# Side-chain replacements in a nanobody against a carbohydrate-binding protein

The surface that the nanobody covered on its target, a carbohydrate-binding protein, was formed by several β-strands and the loops beside them. Hydrophobic side chains lay there among acidic and basic ones. The nanobody reached this surface with two of its own loops, CDR1 and CDR3.

Target sequence: MRKSIVSASNAGASPEVGEWLDLDSVARVEITSEDPAFPIEHALGKDVTTGWRASMTGPQIVRLLFDAPLAIRRIQLHFVDKVSERSQEFAVFAGEVGELGEVVRQQWNFSPHGTTEESEDYTVDLRDVTVLELRIDPDRSHDPKQSRHHASLQRLRLA

Starting nanobody: DVQLVESGGGLVQPGGSLRLSCAASGRFFSLMDMGWFRQAPGKEREFVVAITSGGSTYDAVSLEGRFTISRDNAKNTVYLQINSLRPEDTAVYYCASDFLLSERGAYVPNEYQYWGQGTLVTVSS

Structure prediction before any mutation:
Amino acid sequence: MRKSIVSASNAGASPEVGEWLDLDSVARVEITSEDPAFPIEHALGKDVTTGWRASMTGPQIVRLLFDAPLAIRRIQLHFVDKVSERSQEFAVFAGEVGELGEVVRQQWNFSPHGTTEESEDYTVDLRDVTVLELRIDPDRSHDPKQSRHHASLQRLRLA
Amino acid sequence: DVQLVESGGGLVQPGGSLRLSCAASGRFFSLMDMGWFRQAPGKEREFVVAITSGGSTYDAVSLEGRFTISRDNAKNTVYLQINSLRPEDTAVYYCASDFLLSERGAYVPNEYQYWGQGTLVTVSS
């Protein structure tokens, strides 16, 4: 018999204890590339490690395919780049295969002498999701000399 | 990388119709957003139509719906159907694509990363 204990937080208490989805148990992942030293499980697993890094330059996709439709109420993303000067853009699409809709979009400027991290935490209201795609353009400049950047992802969590 | 090759341009009479094709190479065509632009002699490149990876379309209101975009993901090809051709439609037509266009960006040439070499359409009697 499954049982849950409903706990009320104290007034002014900390945010609700995170109920992050265990992505290993609910989804499989498809990616466009990965550096073997920085595999995708380093960005999706329970433990924070080195993150994921693409083995190819230019745009990348991280696609989660859920075993059953589920609801998503929170998307948390963390990116780190301490070495590159680049203007990244990403967007998250979600829904069913062939019918994905854009959920969130963000552009960020990385600079070794400025901002080296991007943290995003979105409250969303997605229902019956079977596919979630993170699409990353590592540099919107589209300058051939500058388009040699590799995308990376430190952490992706869903709730 | 993506390579785009337009075809189907040529000489047509006013009032006629023409269909241009844009063959794309590269991975993940079905995930790319596609657009058509044109450039008449002495003028700046202008937006004609676009189609997203999801199939939504945008068109230039000034062209009065005479230009229709479609895509065939199985053939990695985007089409531009031009109807009721006018002499003012004489231009080089360019196919363009980008991985992650915003709705606003679809109208803006500088937001597109990949471009074809263009195909000339001449409308004259």

All structures and effects described here are a structural model's predictions, plausible but untested by experiment. Residues are numbered sequentially along each chain, without an antibody numbering scheme. Every replacement was made in the nanobody, and each candidate was built from and compared with the best design so far, called the parent.

## Leu100→Phe, Glu111→Asn and Gln113→Phe

The first candidate altered CDR3. Leu100 had packed against the target's Glu89, Phe90, Ala91 and Arg135, with a backbone hydrogen bond to its Arg105. Glu111 had formed a salt bridge and a backbone hydrogen bond with target Arg140, and Gln113 had rested on target His142.

The net prediction was poorer binding, and the parent was kept. The candidate could not be placed reliably on the target. A rigid ring at position 100 or the loss of charge at 111 might have mattered, but the replacements could not be judged separately.

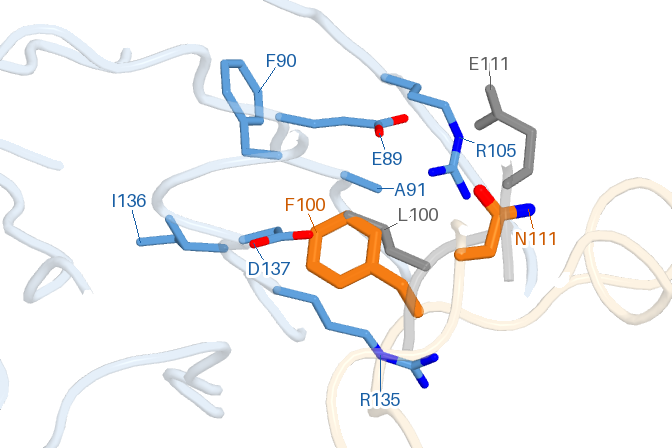
Leu100→Phe and Glu111→Asn near target Glu89, Phe90, Ala91, Arg105 and Arg135, with old side chains in gray, new ones in orange and target residues in blue. Throughout, dashed lines are the polar contacts of just the one model drawn; the text counts only contacts that most of the models share.

## Asp98→Gln

Asp98, in CDR3, had formed a salt bridge with target Arg140. Replacing it with glutamine likely made the nanobody a looser binder, and the change was dropped. No dependable pose emerged. A neutral amide cannot form a salt bridge, so this parent may have relied on the charge pair.

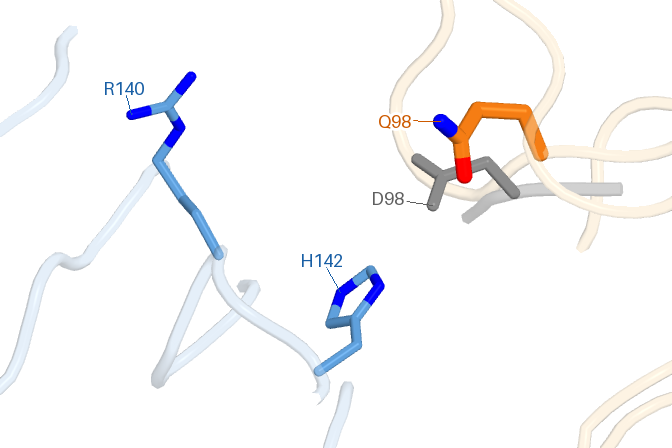
Asp98→Gln with target Arg140 and His142.

## Leu101→Tyr

Leu101, in CDR3, had hydrogen-bonded through its backbone to target Arg105. Introducing tyrosine was expected to make binding much weaker, so leucine stayed. The model found no convincing placement. Tyrosine offers the same backbone groups, so the old contact did not explain the loss, although the larger ring may have disturbed the loop.

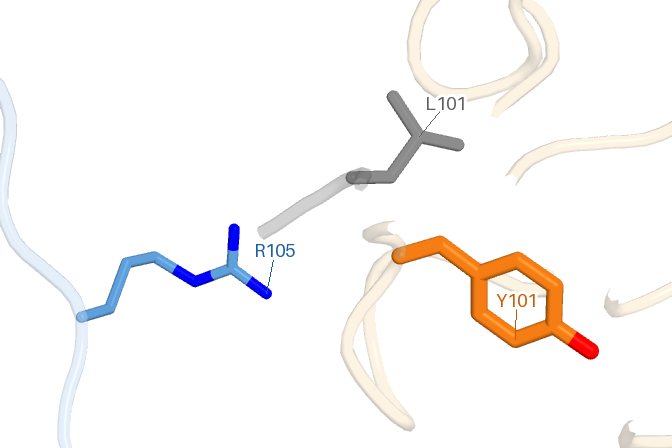
Leu101→Tyr with target Arg105.

## Leu31→Val

Leu31, in CDR1, had packed against Ile61 on a target strand. Bearing valine instead, the nanobody was predicted to bind more strongly, and this candidate became the parent.

Val31 kept the Ile61 contact and also met target Arg135, while the nanobody's Ser102 lost its packing on target Arg105. The shorter, β-branched side chain probably preserved the hydrophobic pairing while letting CDR1 settle more comfortably.

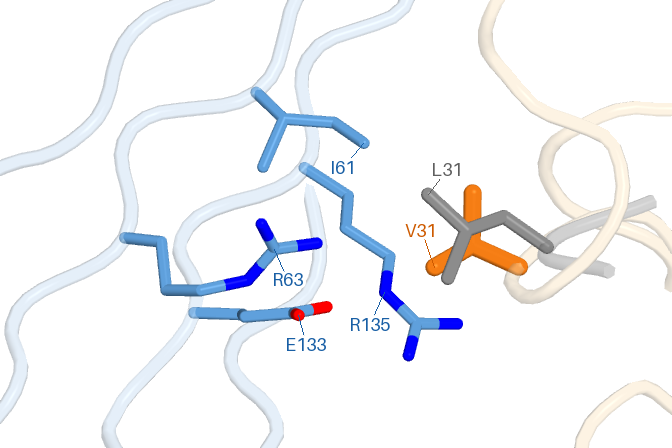
Leu31→Val with target Ile61, Arg63, Glu133 and Arg135.

## Arg27→Tyr, Phe99→Pro and Glu111→Lys

In the new parent, Arg27 of CDR1 had only grazed the target's Thr32, Met56, Pro59 and Gln60. Phe99 of CDR3 had packed on the target's Pro59, Ile61, Arg135 and Ile136, and Glu111 had lightly touched its Arg140. On balance, the computed result was poorer binding, and the candidate was set aside.

The nanobody shifted on the target. Tyr27 packed on Pro59, while Pro99 met Pro59 and Asp137 and made a backbone hydrogen bond to Arg135. Lys111 found no lasting partner. Elsewhere, Leu100 gained target Ala91 and Val31 lost target Arg135. Removing the aromatic ring from Ile61, or putting a positive charge near Arg140, could have been responsible.

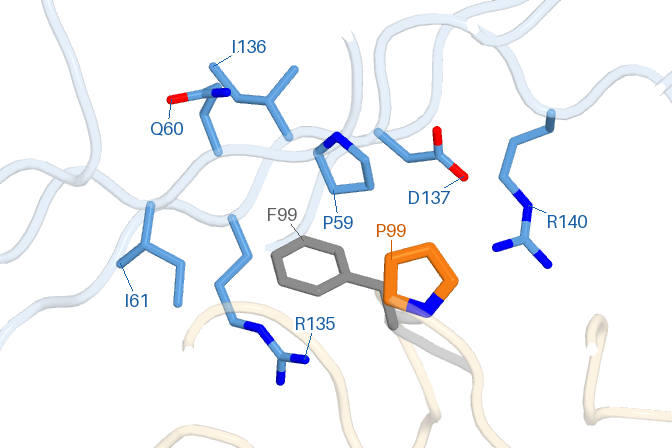
Phe99→Pro with target Pro59, Ile61, Arg135, Ile136 and Asp137.

## Leu100→Met

Leu100 had lain against the target's Glu89, Phe90 and Arg135, its backbone bonded to Arg105. Methionine likely made the nanobody a looser binder than the parent, which was retained.

Met100 preserved those contacts and added target Ala91, but Val31 lost its packing on target Arg135. The contacts gave no clear explanation, and reaching more of the target was evidently no guarantee of improvement.

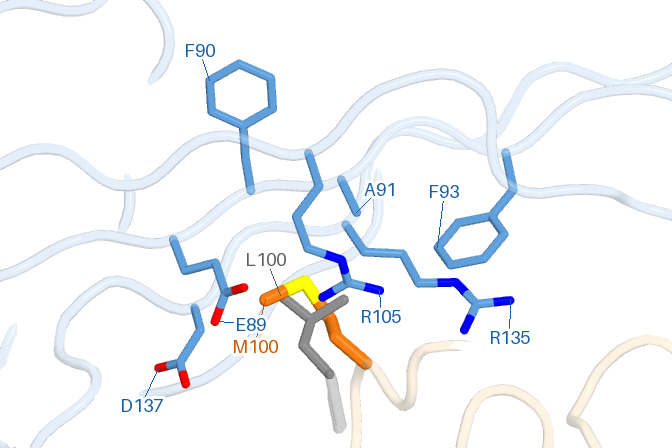
Leu100→Met with target Glu89, Phe90, Ala91, Arg105 and Arg135.

## Arg27→Asn, Asp98→Leu and Tyr114→Thr

Arg27 had skimmed the target around Thr32 and Pro59, Asp98 had paired with target Arg140, and Tyr114 of CDR3 had brushed target Pro59. Together, the replacements were expected to weaken binding, and they were not carried forward.

The pose moved. Asn27 made only glancing contact with the target's Glu30 and Arg63, as did Leu98 with Pro59, and Thr114 had no steady partner. The nanobody's Phe28 gained packing on target Glu30, Ile31 and Arg63, but Phe99 lost Arg135, and Leu100 lost Glu89 and Phe90. CDR1 seemed to have gained at the expense of CDR3, though no single replacement could be blamed.

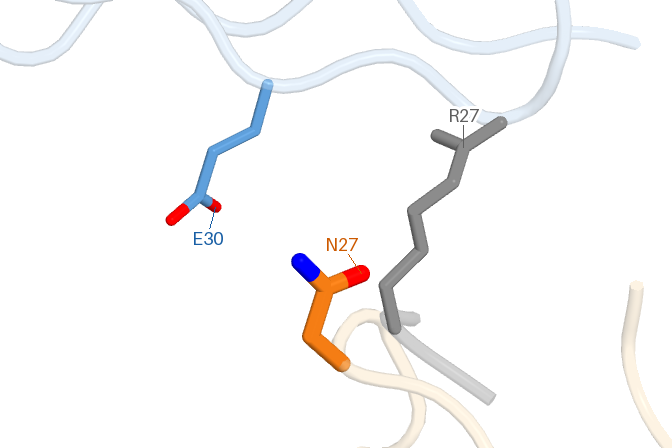
Arg27→Asn with target Glu30, the parent laid onto the candidate's pose.

## Phe28→Trp, Leu100→Met and Gln113→Tyr

Phe28 of CDR1 had packed on the target's Thr32, Pro59 and Ile61. Leu100 had occupied its site by target Glu89, Phe90 and Arg135, and Gln113 had made only slight contact with target Asp137 and Arg140. Carrying all three replacements, the nanobody was predicted to bind more strongly, and it became the parent.

Trp28 spread across the target's Glu30, Ile31, Thr32, Ile61 and Arg63. Met100 kept leucine's contacts and added Ala91 and Asp137. Tyr113 packed on Gly58, Pro59 and His142 and hydrogen-bonded to Arg148. New backbone hydrogen bonds joined the nanobody's Phe99 to target Arg135 and its Asn110 to target His142. However, Val31 lost target Arg135, and Asp98 now lay near the like charge of target Asp137.

The larger aromatic side chains plausibly covered more surface. Methionine alone had been unfavorable, so it either suited this new setting or was outweighed by the other replacements.

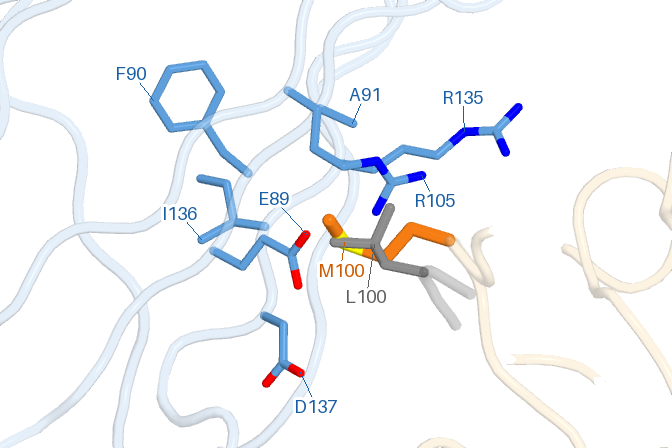
Leu100→Met with target Glu89, Phe90, Ala91, Arg105, Arg135 and Asp137.

## Glu111→Asn

In this parent, Glu111 had made a salt bridge with target Arg140 and a backbone hydrogen bond to target His142. With asparagine, the prediction was essentially unchanged binding, and glutamate was kept. Asn111 hydrogen-bonded to Arg140, suggesting that a neutral polar partner could stand in for the charge here.

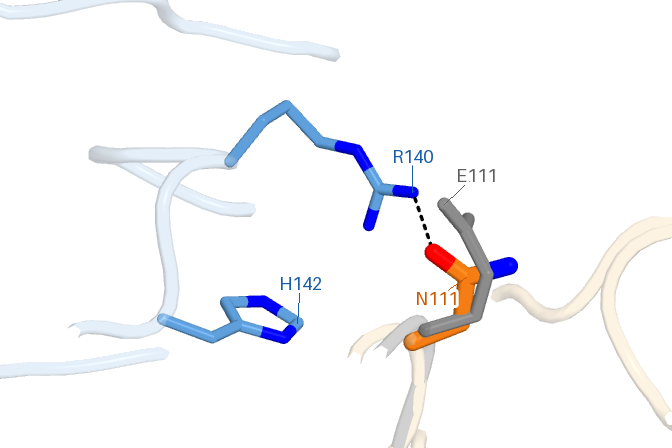
Glu111→Asn with target Arg140 and His142.

## Trp28→Asp

Trp28 had covered the target from Glu30 to Thr32, along with Ile61 and Arg63. Aspartate likely made the nanobody a far looser binder and was rejected. No reliable pose was obtained. A small carboxylate presumably could not replace the ring's broad packing, and it may have been repelled by target Glu30.

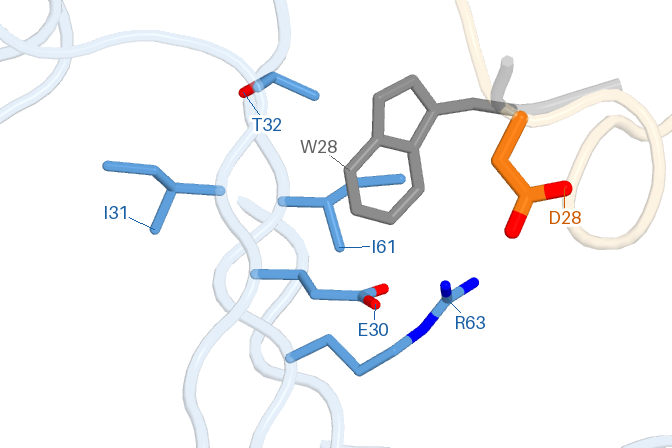
Trp28→Asp laid onto the parent's pose, with target Glu30, Ile31, Thr32, Ile61 and Arg63.

## Asp98→Leu

Asp98 had by now lost its salt bridge and sat close to target Asp137. Introducing leucine was expected to tighten binding, and the candidate became the parent.

Leu98 packed on target Pro59, apparently exchanging charge repulsion for a hydrophobic contact. The earlier candidates that removed Asp98, one of them with leucine, had come from parents in which it still paired with Arg140. The value of the charge thus seemed to depend on its surroundings.

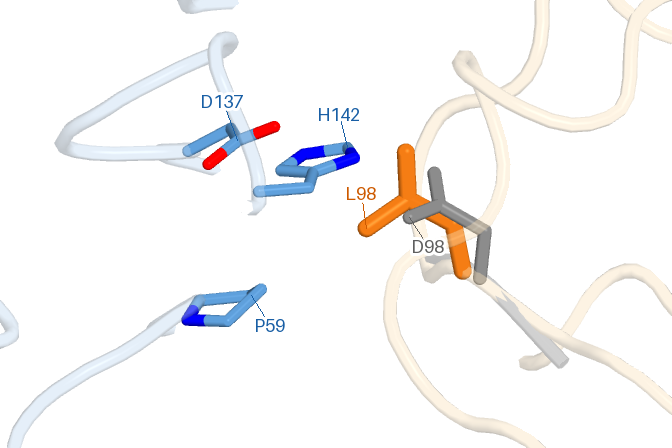
Asp98→Leu with target Pro59, Asp137 and His142.

## Trp28→Phe

Trp28 had still spanned the target's Glu30, Ile31, Thr32, Ile61 and Arg63. With the original phenylalanine restored, the nanobody was predicted to bind less strongly, so tryptophan remained.

Phe28 held the same patch except for Glu30, and the nanobody's Arg27 gained a hydrogen bond to the backbone of target Ile31. This reversal isolated a benefit of tryptophan, probably the greater reach of its indole ring.

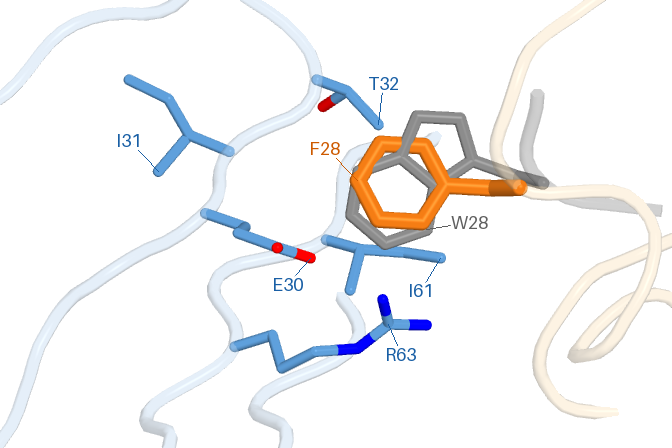
Trp28→Phe with target Glu30, Ile31, Thr32, Ile61 and Arg63.

## Ala106→Phe, Asn110→Arg and Glu111→Asn

Within CDR3, Ala106 had made no steady target contact, and Asn110 had bonded through its backbone to target His142. Glu111 had paired with target Arg140 while lying near the like charge of target Glu89. The computed outcome was much poorer binding, and the parent stood.

Phe106 found no partner. Arg110 kept the His142 bond and added another to the backbone of target Ser141, but Asn111 merely brushed His142 and did not engage Arg140. Asparagine alone had been tolerated in an earlier parent, when it did reach Arg140. Losing that link, or placing arginine beside a basic target loop, may have contributed.

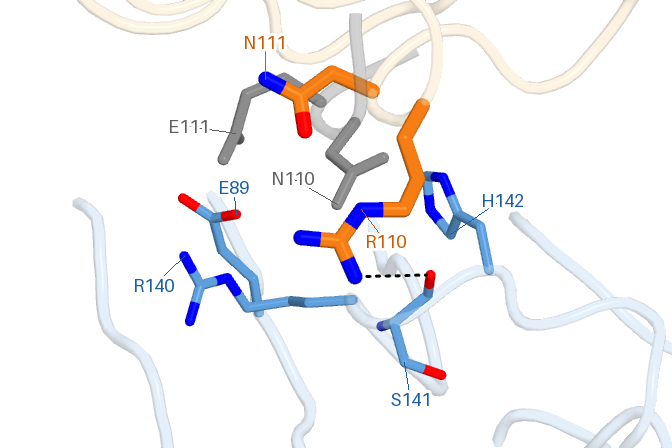
Asn110→Arg and Glu111→Asn with target Glu89, Arg140, Ser141 and His142.

## Tyr107→Ser

Tyr107, in CDR3, had no lasting contact with the target. Serine likely made the nanobody neither tighter nor looser, and it was not adopted. Ser107 also stayed clear of the target, which probably explained the tolerance, although Met100 lost its packing on target Ala91 and Asp137.

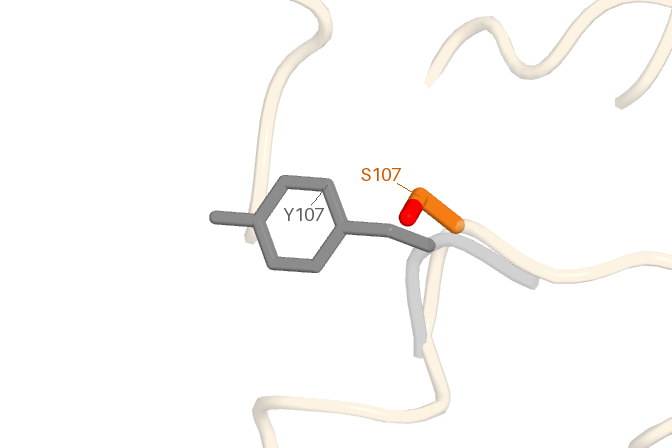
Tyr107→Ser, with no target residue close enough to be drawn.

## Tyr112→Gln

Tyr112, in CDR3, had formed a backbone hydrogen bond with target His142. Glutamine was expected to make binding far weaker and was discarded. The candidate could not be positioned with confidence. A backbone contact alone did not account for this, but the ring may have supported the shape of CDR3.

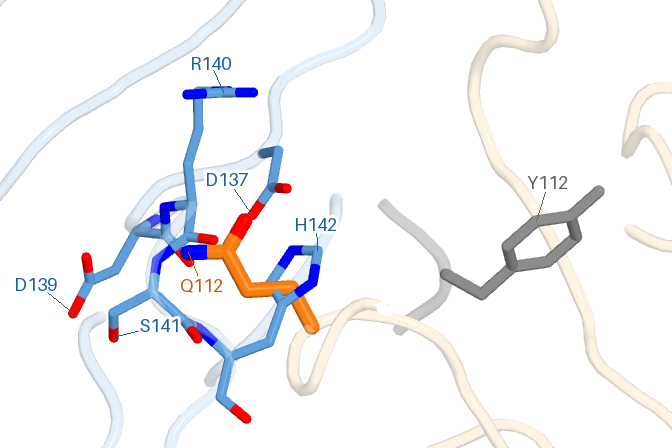
Tyr112→Gln laid onto the parent's pose, with target Asp137, Asp139, Arg140, Ser141 and His142.

## The resulting design

The best design carried Phe28→Trp, Leu31→Val, Asp98→Leu, Leu100→Met and Gln113→Tyr. It was predicted to bind far more strongly than the starting nanobody, with a confidently modelled interface.

Final nanobody: DVQLVESGGGLVQPGGSLRLSCAASGRWFSVMDMGWFRQAPGKEREFVVAITSGGSTYDAVSLEGRFTISRDNAKNTVYLQINSLRPEDTAVYYCASLFMLSERGAYVPNEYYYWGQGTLVTVSS

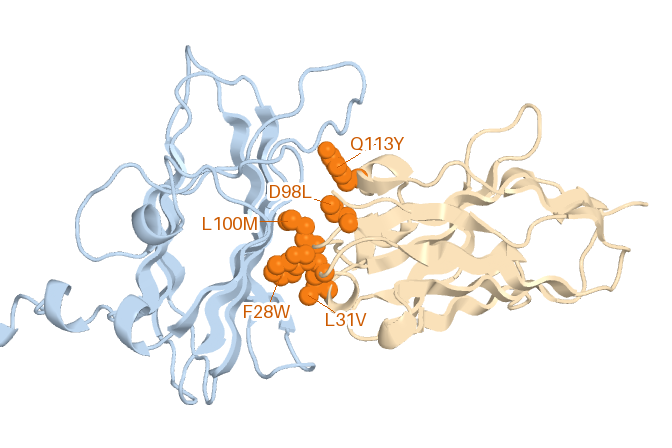
The whole final complex, with the target in pale blue, the nanobody in pale orange and side chains that differ from the start as orange spheres.

## What the predictions favored at this surface

In CDR1, the predictions favored a large aromatic side chain at position 28, with tryptophan covering target Glu30 to Thr32, Ile61 and Arg63. Compact valine was preferred to leucine at 31, against target Ile61.

In CDR3, the favored design gathered Leu98, Phe99, Tyr113 and Tyr114 around target Pro59, with Tyr113 also bonding to Arg148. Leucine was favored at 98 once aspartate no longer had a salt bridge. Position 100 placed an aliphatic side chain against target Glu89, Phe90 and Arg135, although methionine succeeded only alongside other replacements. At 111, either glutamate or asparagine served, provided it reached target Arg140. Backbone hydrogen bonds to the target's Arg105, Arg135 and His142 completed the interface.

The predictions disfavored aspartate or a smaller ring at 28, an unpaired acid near target Asp137, tyrosine at 101 and glutamine at 112. The last two suggested caution even where a residue appeared to meet the target only through its backbone.